# Refining a minibinder against the RGS domain of RGS4

The target is the RGS domain of bovine regulator of G-protein signaling 4 (RGS4). Its site comprises two helical stretches and a loop, where hydrophobic side chains lie among charged and polar ones. The binder is a 93-residue miniprotein that meets this surface mainly with its β-strands.

Target sequence: SLENLISHECGLAAFKAFLKSEYSEENIDFWISCEEYKKIKSPSKLSPKAKKIYNEFISVQATKEVNLDSCTREETSRNMLEPTITCFDEAQRKIFNLMEKDSYRRFLKSRFYLDLV

Starting binder sequence: MKLKKTFLKEFTGIANGNKATAYLYLEEYIADEDDEDDEDVYFLTMVIEYKDKNGEDRQMMLVLFQKEKPTEKDIEDFFELAEKEYNKFLRSQ

Predicted starting complex, target first:
């Protein structure tokens, strides 16, 4: 499964390289940023880190904008007023599902996966 | 880390027949002296408060990140971008 693949360092690296070759690495980069965000221990560091992620991946003018539905975008936007450790969970889940439905199946047929196994 | 939030400007308009207000801020997050991994970071933000088509209170946010404190020109550029995006948002409602 995609979950098992990206739980391994080599699997994640191979999948990211595949997505880079398809010009769609923003999805895995967003997912990784959300995992790092959830590891933050200091409450005072949550808000600035959340806003950096929002600026990079979600906001208007985002340089690595991910494809999210309007409902999820609005919910995430509201969360930026006072970010919590879970503020990206729904967006992260939807981006993971997008990669699983779309990119993962092509990855399994790619040289990136075949060279890994 | 300590937050200093400065109100800069507001825009006023109509969305879905109700008042919609955009508030623009400079947000400065200042690193604690004894935390060697932290840096000061700055954001220019716009928060639009409006009512949707169902009459429910909603918000939309624009966020710009900078590693250095915004200059007067950076703030003026932000006002232009924010006004353009605010008007675009109103038309989309």
């Amino acid at each position: 499964s995609l979950e098992n693949l990206i739980s391994h360092e080599c699997g994640l690296a191979a999948f990211k390289a595949f997505l880079k070759s398809e010009y769609s690495e923003e999805n895995i980069d967003f997912w990784i940023s959300c995992e790092e965000y959830k590891k933050i221990k200091s409450p005072s560091k949550l808000s600035p880190k959340a806003k950096k992620i929002y600026n990079e991946f979600i906001s208007v003018q985002a340089t690595k904008e991910v494809n999210l539905d309007s409902c999820t975008r609005e919910e995430t936007s509201r969360n930026m007023l006072e970010p919590t450790i879970t503020c990206f969970d729904e967006a992260q889940r939807k981006i993971f599902n997008l990669m699983e439905k779309d990119s993962y199946r092509r990855f399994l047929k790619s040289r990136f996966y075949l060279d890994l196994v | 880390m300590k937050l200093k939030k400065t109100f800069l400007k507001e825009f006023t308009g109509i969305a879905n027949g109700n008042k919609a207000t955009a508030y623009l801020y400079l947000e400065e997050y200042i690193a604690d002296e004894d935390d060697e991994d932290d840096e000061d970071v700055y954001f220019l933000t716009m928060v639009i408060e409006y009512k949707d088509k169902n009459g429910e209170d909603r918000q939309m946010m624009l966020v710009l990140f900078q590693k250095e404190k915004p200059t007067e020109k950076d703030i003026e550029d932000f006002f232009e971008l924010a006004e353009k995006e605010y008007n675009k948002f109103l038309r989309s409602q």

All structures and outcomes here are computed predictions, and none comes from measurement.

In the starting design, binder strand 4 places Met61 against target Met80 and Leu81, and Val63 against target Tyr54 and Asn55. From strand 3, binder Phe43 rests on target Pro48, Lys51 and Lys52. Acidic binder residues form salt bridges with target Lys45 and Lys51.

## Design 1: Q59E/M60I/L64F

With Q59E/M60I/L64F, all in strand 4, the design ranks higher than the start. Binder Glu59 keeps the glutamine's contact with target Leu81. Ile60 packs against target Ser77 and Arg78, where methionine only grazed Ser77, and Phe64 trades leucine's faint contact with target Asn55 for packing on Gln61. Binder Met61 also forms a hydrogen bond between its own main chain and that of target Ser77.

A better-seated strand may explain the gain, although no substitution can be credited alone. All three carry forward.

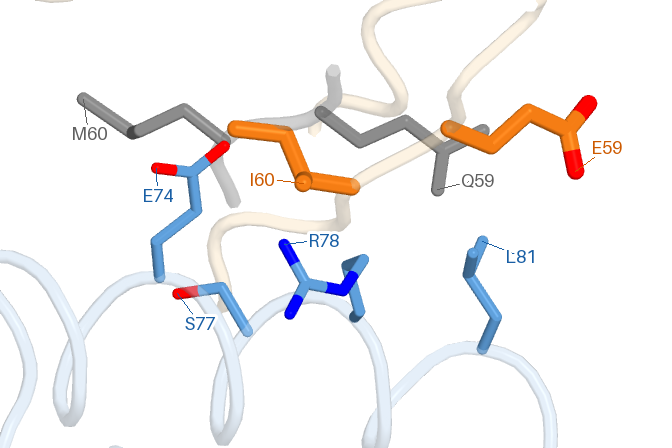
Q59E and M60I near target Glu74, Ser77, Arg78 and Leu81, with old side chains gray, new ones orange and target residues blue. In every panel, a dashed line is a polar contact in that particular model; the description keeps to bonds found in a majority of the models.

## Design 2: F79A

F79A, in binder helix 1, ranks about level with the best design so far. Neither the ring nor the methyl group that replaces it makes a lasting contact with the target, which probably explains why so large a loss of volume matters so little. The substitution is not kept.

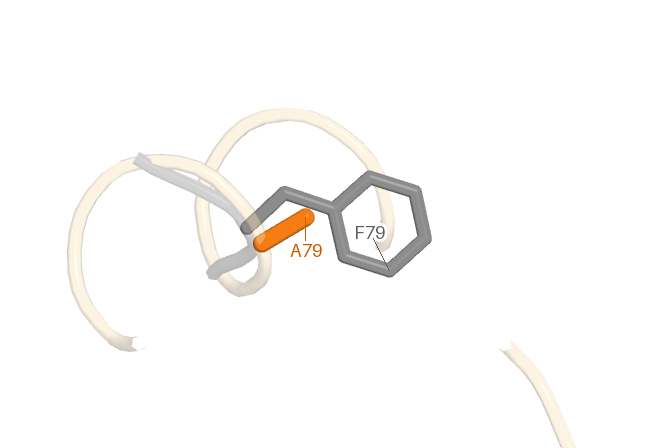
F79A, with no target residue near enough to draw.

## Design 3: E59Q/F65G/E83K

Combining E59Q/F65G/E83K leaves the ranking essentially unchanged. Binder residue 59 touches target Leu81 whether charged or neutral, and residue 83, in helix 1, has no stable target partner in either form. Gly65 gives up the ring's packing on target Lys52 and Asn55 but retains a backbone hydrogen bond to Asn55. The ring therefore seems dispensable, unless the substitutions offset one another. Design 1 remains the parent.

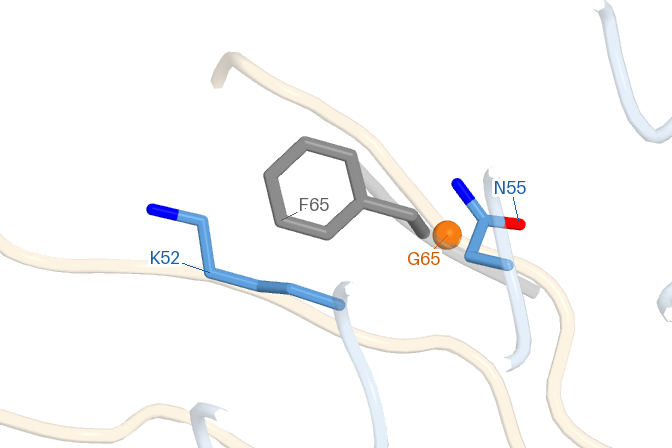
F65G beside target Lys52 and Asn55.

## Design 4: I60E/F65A

The strand 4 pair I60E/F65A ranks lower than design 1. Binder Glu60 still touches target Arg78, without forming a salt bridge, and loses the packing on Ser77. Ala65 gives up the ring's contacts but makes backbone hydrogen bonds to target Asn55 and Gln61.

Since design 3 tolerates losing that ring, Glu60 is the likelier cause: a carboxylate is costly to withdraw from water unless it finds a partner. Neither substitution is retained.

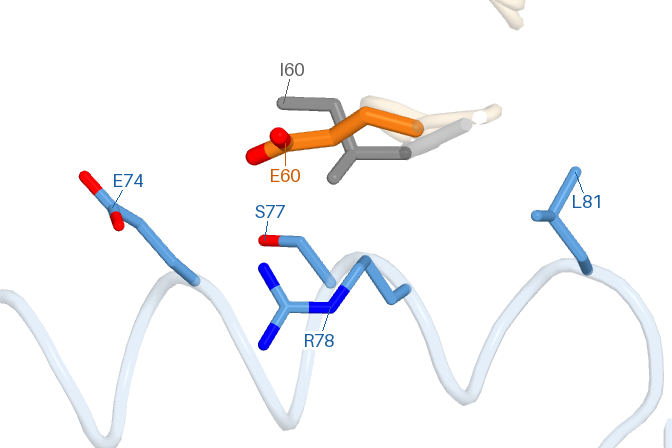
I60E among target Glu74, Ser77, Arg78 and Leu81.

## Design 5: I60M/F79A

I60M/F79A neither raises nor lowers the ranking appreciably. Binder Met60 packs on target Ser77 and Arg78 as isoleucine does, and Ala79 stays out of the interface. Because F79A is neutral alone, the two hydrophobic residues appear interchangeable at position 60. Design 1 stays in place.

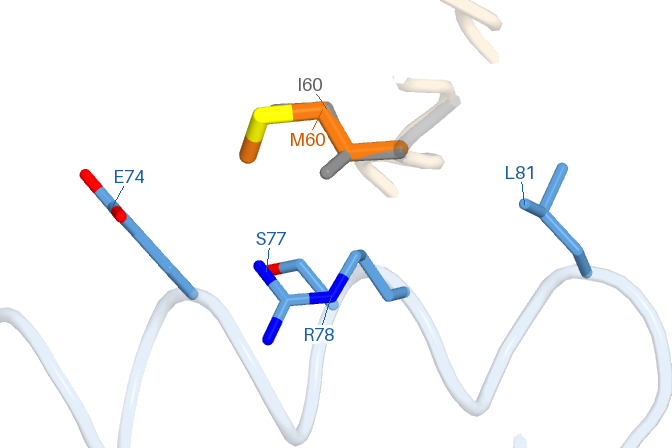
I60M with target Glu74, Ser77, Arg78 and Leu81.

## Design 6: E27H/M61E

With E27H/M61E, the design ranks slightly lower than the best so far. In binder strand 2, His27 loses the glutamate's salt bridge to target Lys51. Binder Glu61 takes over that pairing while keeping the main-chain bond to target Ser77 and the contacts with Met80 and Leu81.

The replacement bridge may soften the cost of putting a charge beside hydrophobic residues, but the two effects cannot be separated. Both substitutions are dropped.

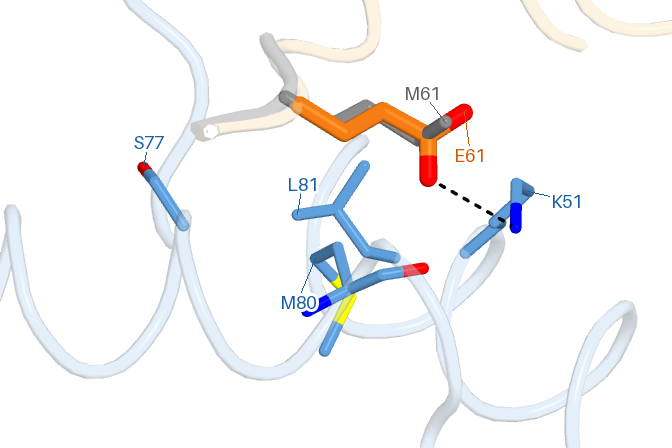
M61E near target Lys51, Ser77, Met80 and Leu81.

## Design 7: F43D/L62V/F64Y

F43D/L62V/F64Y ranks far lower than design 1 and is discarded. In the parent, binder Phe43 covers target Pro48, Lys51 and Lys52, binder Leu62 brushes target Tyr54, and binder Phe64 lies on target Gln61. The variant cannot be placed reliably on the target, so its contacts are unknown.

Losing Phe43 is a plausible cause, because aspartate cannot cover a proline ring and the hydrocarbon stems of lysines as an aromatic ring can. The other substitutions may also contribute.

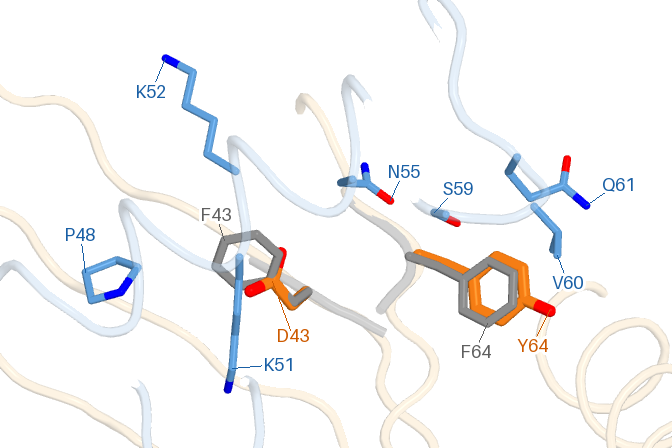
F64Y and F43D with target Pro48, Lys51, Lys52, Asn55, Ser59, Val60 and Gln61.

## Design 8: I14E

The ranking holds roughly steady with I14E, in binder strand 1. Neither side chain engages the target consistently. A few contacts disappear elsewhere, including that of binder Val41 with target Lys52, at no evident cost. Design 1 is still the best design so far.

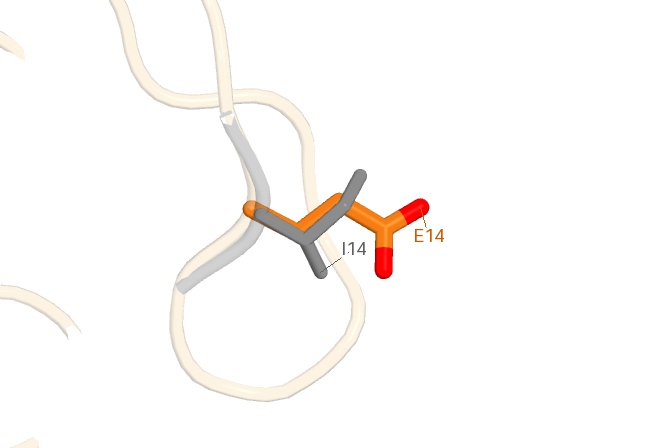
I14E, with no target residue within drawing range.

## Design 9: Y50H

Y50H, in binder strand 3, ranks about the same as design 1 and is not adopted. Tyrosine forms a hydrogen bond to target Glu74, whereas the shorter histidine finds no steady partner. That bond seems to add little, as is common where water can satisfy the same polar groups.

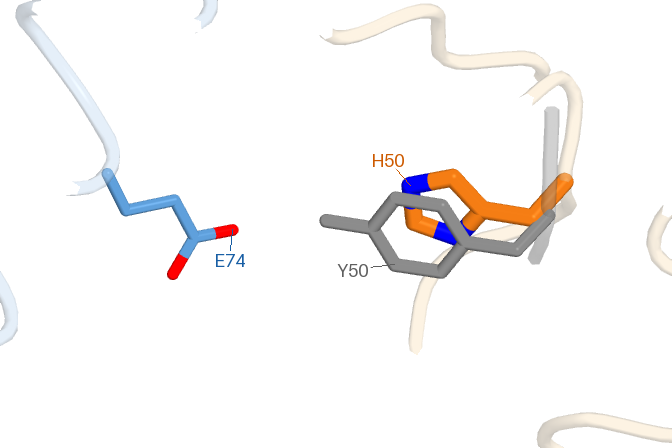
Y50H beside target Glu74.

## Design 10: I60M/L90R

I60M/L90R ranks higher than design 1, and both substitutions carry forward. Binder Met60 preserves the packing on target Ser77 and Arg78, while position 90, in helix 1, makes no persistent target contact before or after. Elsewhere, binder Leu81 gains packing on target Val60, and binder Phe65 loses it on target Lys52.

The neutral result of design 5 points toward Arg90 or the combination, but the contacts at the substituted positions do not explain the gain.

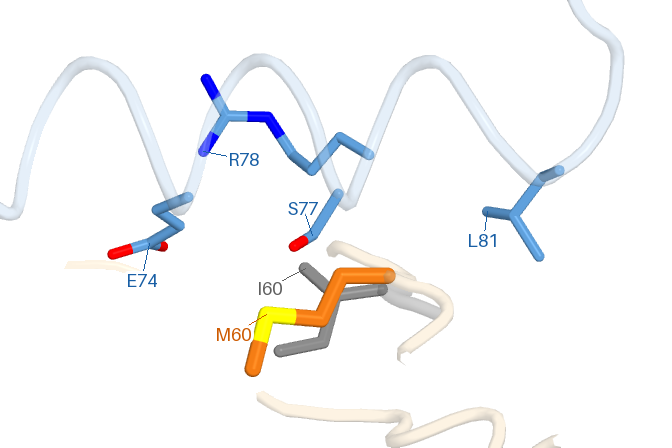
I60M alongside target Glu74, Ser77, Arg78 and Leu81.

## Design 11: D35V/V63T/L81V

With D35V/V63T/L81V, the design ranks far below design 10. In a binder loop, Val35 cannot maintain the aspartate's salt bridge to target Lys45. Binder Thr63 only skims the surface where valine packs on target Lys51 and Tyr54 and makes a backbone hydrogen bond to Ser59. Shortening binder Leu81 removes most of its contact with target Val60 and Gln61.

Separate parts of the interface loosen together, so the share of each is unknown. None of the substitutions is kept.

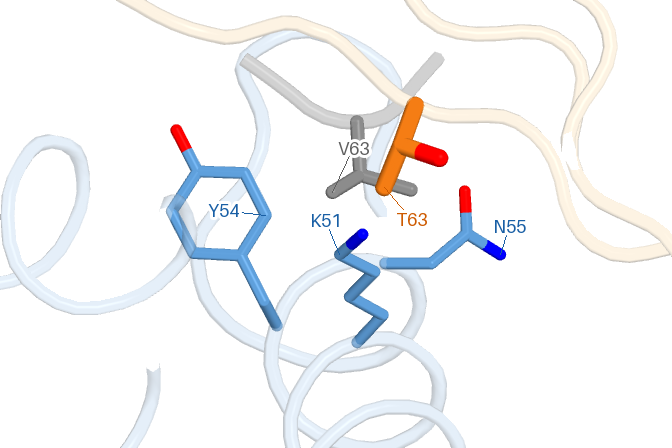
V63T near target Lys51, Tyr54 and Asn55.

## Design 12: R58Y/E59W/F64Y

The strand 4 substitutions R58Y/E59W/F64Y rank lower than the best design so far. The binder shifts on the target, and each position changes partners: residue 58 moves from target Arg78 to Leu81, residue 59 from target Leu81 to Val60, and residue 64 from target Val60 to Lys52 and Asn55. Binder Met60 also loses its packing on target Ser77.

The new aromatic side chains may find contacts at the expense of the strand's original fit. Design 10 remains the parent.

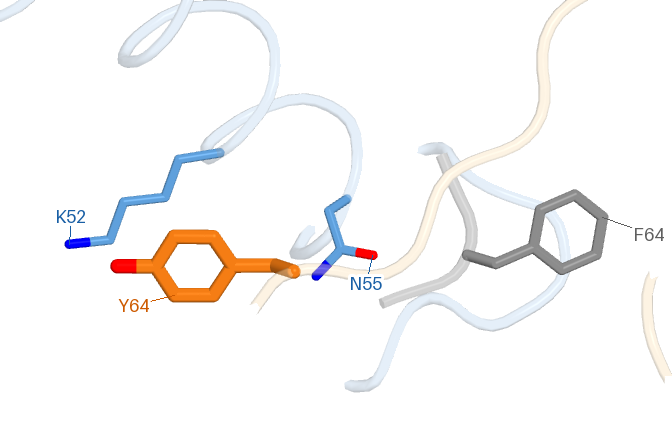
F64Y near target Lys52 and Asn55, with the old binder superimposed on the new pose.

## Design 13: I14E/F65A

I14E/F65A ranks slightly higher than design 10 and becomes the best design so far. Binder position 14 still has no steady partner on the target. Phe65 only grazes target Asn55 in this parent, and alanine does likewise, so trimming the ring sacrifices little. The contacts offer no clear reason for the small gain.

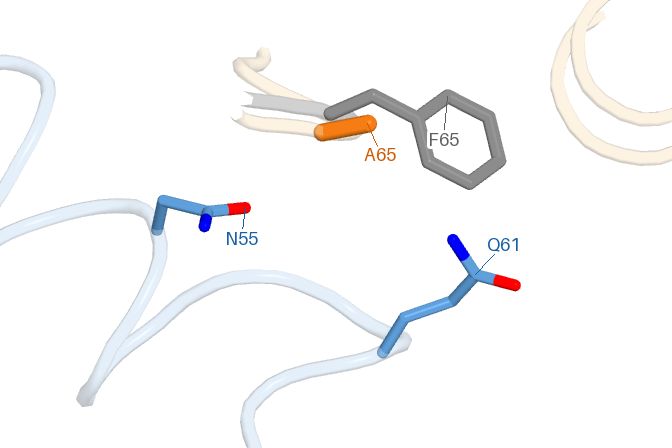
F65A beside target Asn55 and Gln61.

## Design 14: F64L

F64L, which restores the starting residue, ranks higher than design 13 and is carried forward. Binder Phe64 packs on target Val60 and makes a backbone hydrogen bond to Gln61, whereas leucine lightly touches target Asn55, Ser59, Val60 and Gln61.

This gain belongs to a single substitution, yet it comes with looser contact. Leucine may be easier to accommodate beside the target loop, although the contacts do not establish this. The comparison shows why membership in a favorable group, as L64F has in design 1, does not prove a substitution helpful.

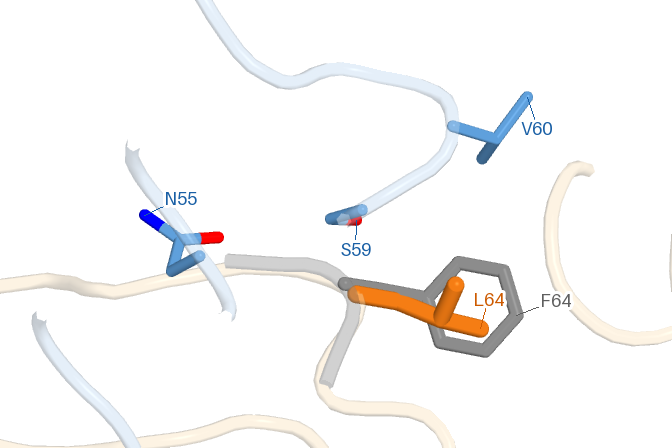
F64L with target Asn55, Ser59 and Val60.

## Design 15: M61W/V63L

M61W/V63L ranks far lower than design 14 and is set aside. Binder Trp61 keeps the packing on target Lys51, Met80 and Leu81 and adds Tyr54, but loses the main-chain hydrogen bond to Ser77. Binder Leu63 retains its contacts with target Tyr54 and Ser59 while exchanging Lys51 for Asn55. Binder Tyr50 loses its hydrogen bonds to target Glu74 and Arg78.

Enlarging neighboring side chains on the same face of the strand may push its backbone out of position, though either substitution could dominate.

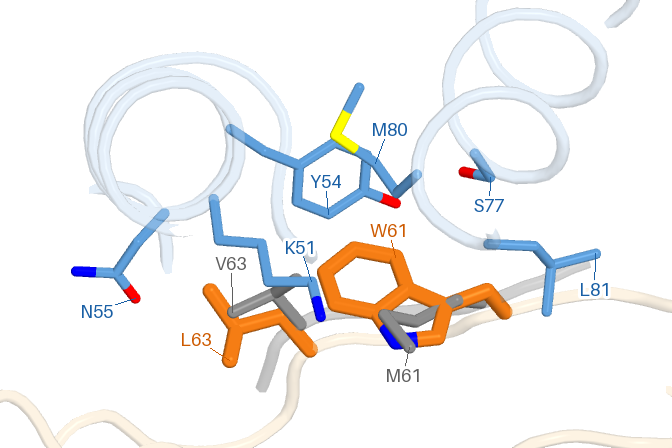
M61W and V63L among target Lys51, Tyr54, Asn55, Ser77, Met80 and Leu81.

## The resulting binder

Design 14 is the best overall. It ranks far higher than the start, and its interface is predicted with confidence. Because positions 60 and 64 return to their original residues, its net substitutions are I14E/Q59E/F65A/L90R.

Final binder sequence: MKLKKTFLKEFTGEANGNKATAYLYLEEYIADEDDEDDEDVYFLTMVIEYKDKNGEDREMMLVLAQKEKPTEKDIEDFFELAEKEYNKFRRSQ

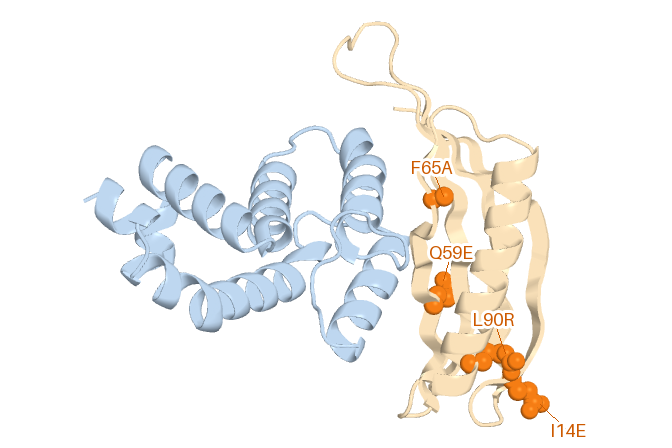
The final complex, with the target pale blue, the binder pale orange and side chains that differ from the start as orange spheres.

## What this target wants from a binder

The predictions favor a closely seated strand bearing moderately sized hydrophobic side chains. Binder Met61 packs on target Lys51, Met80 and Leu81, and binder Val63 on target Lys51 and Tyr54, with backbone hydrogen bonds to target Ser77 and Ser59, respectively. Methionine or isoleucine suits binder position 60, and leucine is preferred to phenylalanine at 64 where they are compared directly. Position 65 needs no ring.

Around this strand, the favored designs keep an aromatic Phe43 over target Pro48, the binder's Leu81 against target Val60 and Gln61, and acidic Glu27 and Asp35 opposite target Lys51 and Lys45. Support for these residues, as for Met61 and Val63, comes from grouped substitutions.

With the same caution, the predictions argue against acids at binder positions 43, 60 and, more mildly, 61. They also disfavor aromatic bulk at 58 and 59, enlarging 61 and 63 together, and making 63 polar while weakening the contacts around it. Preserving the strand's fit appears to serve predicted binding better than adding contacts through larger side chains.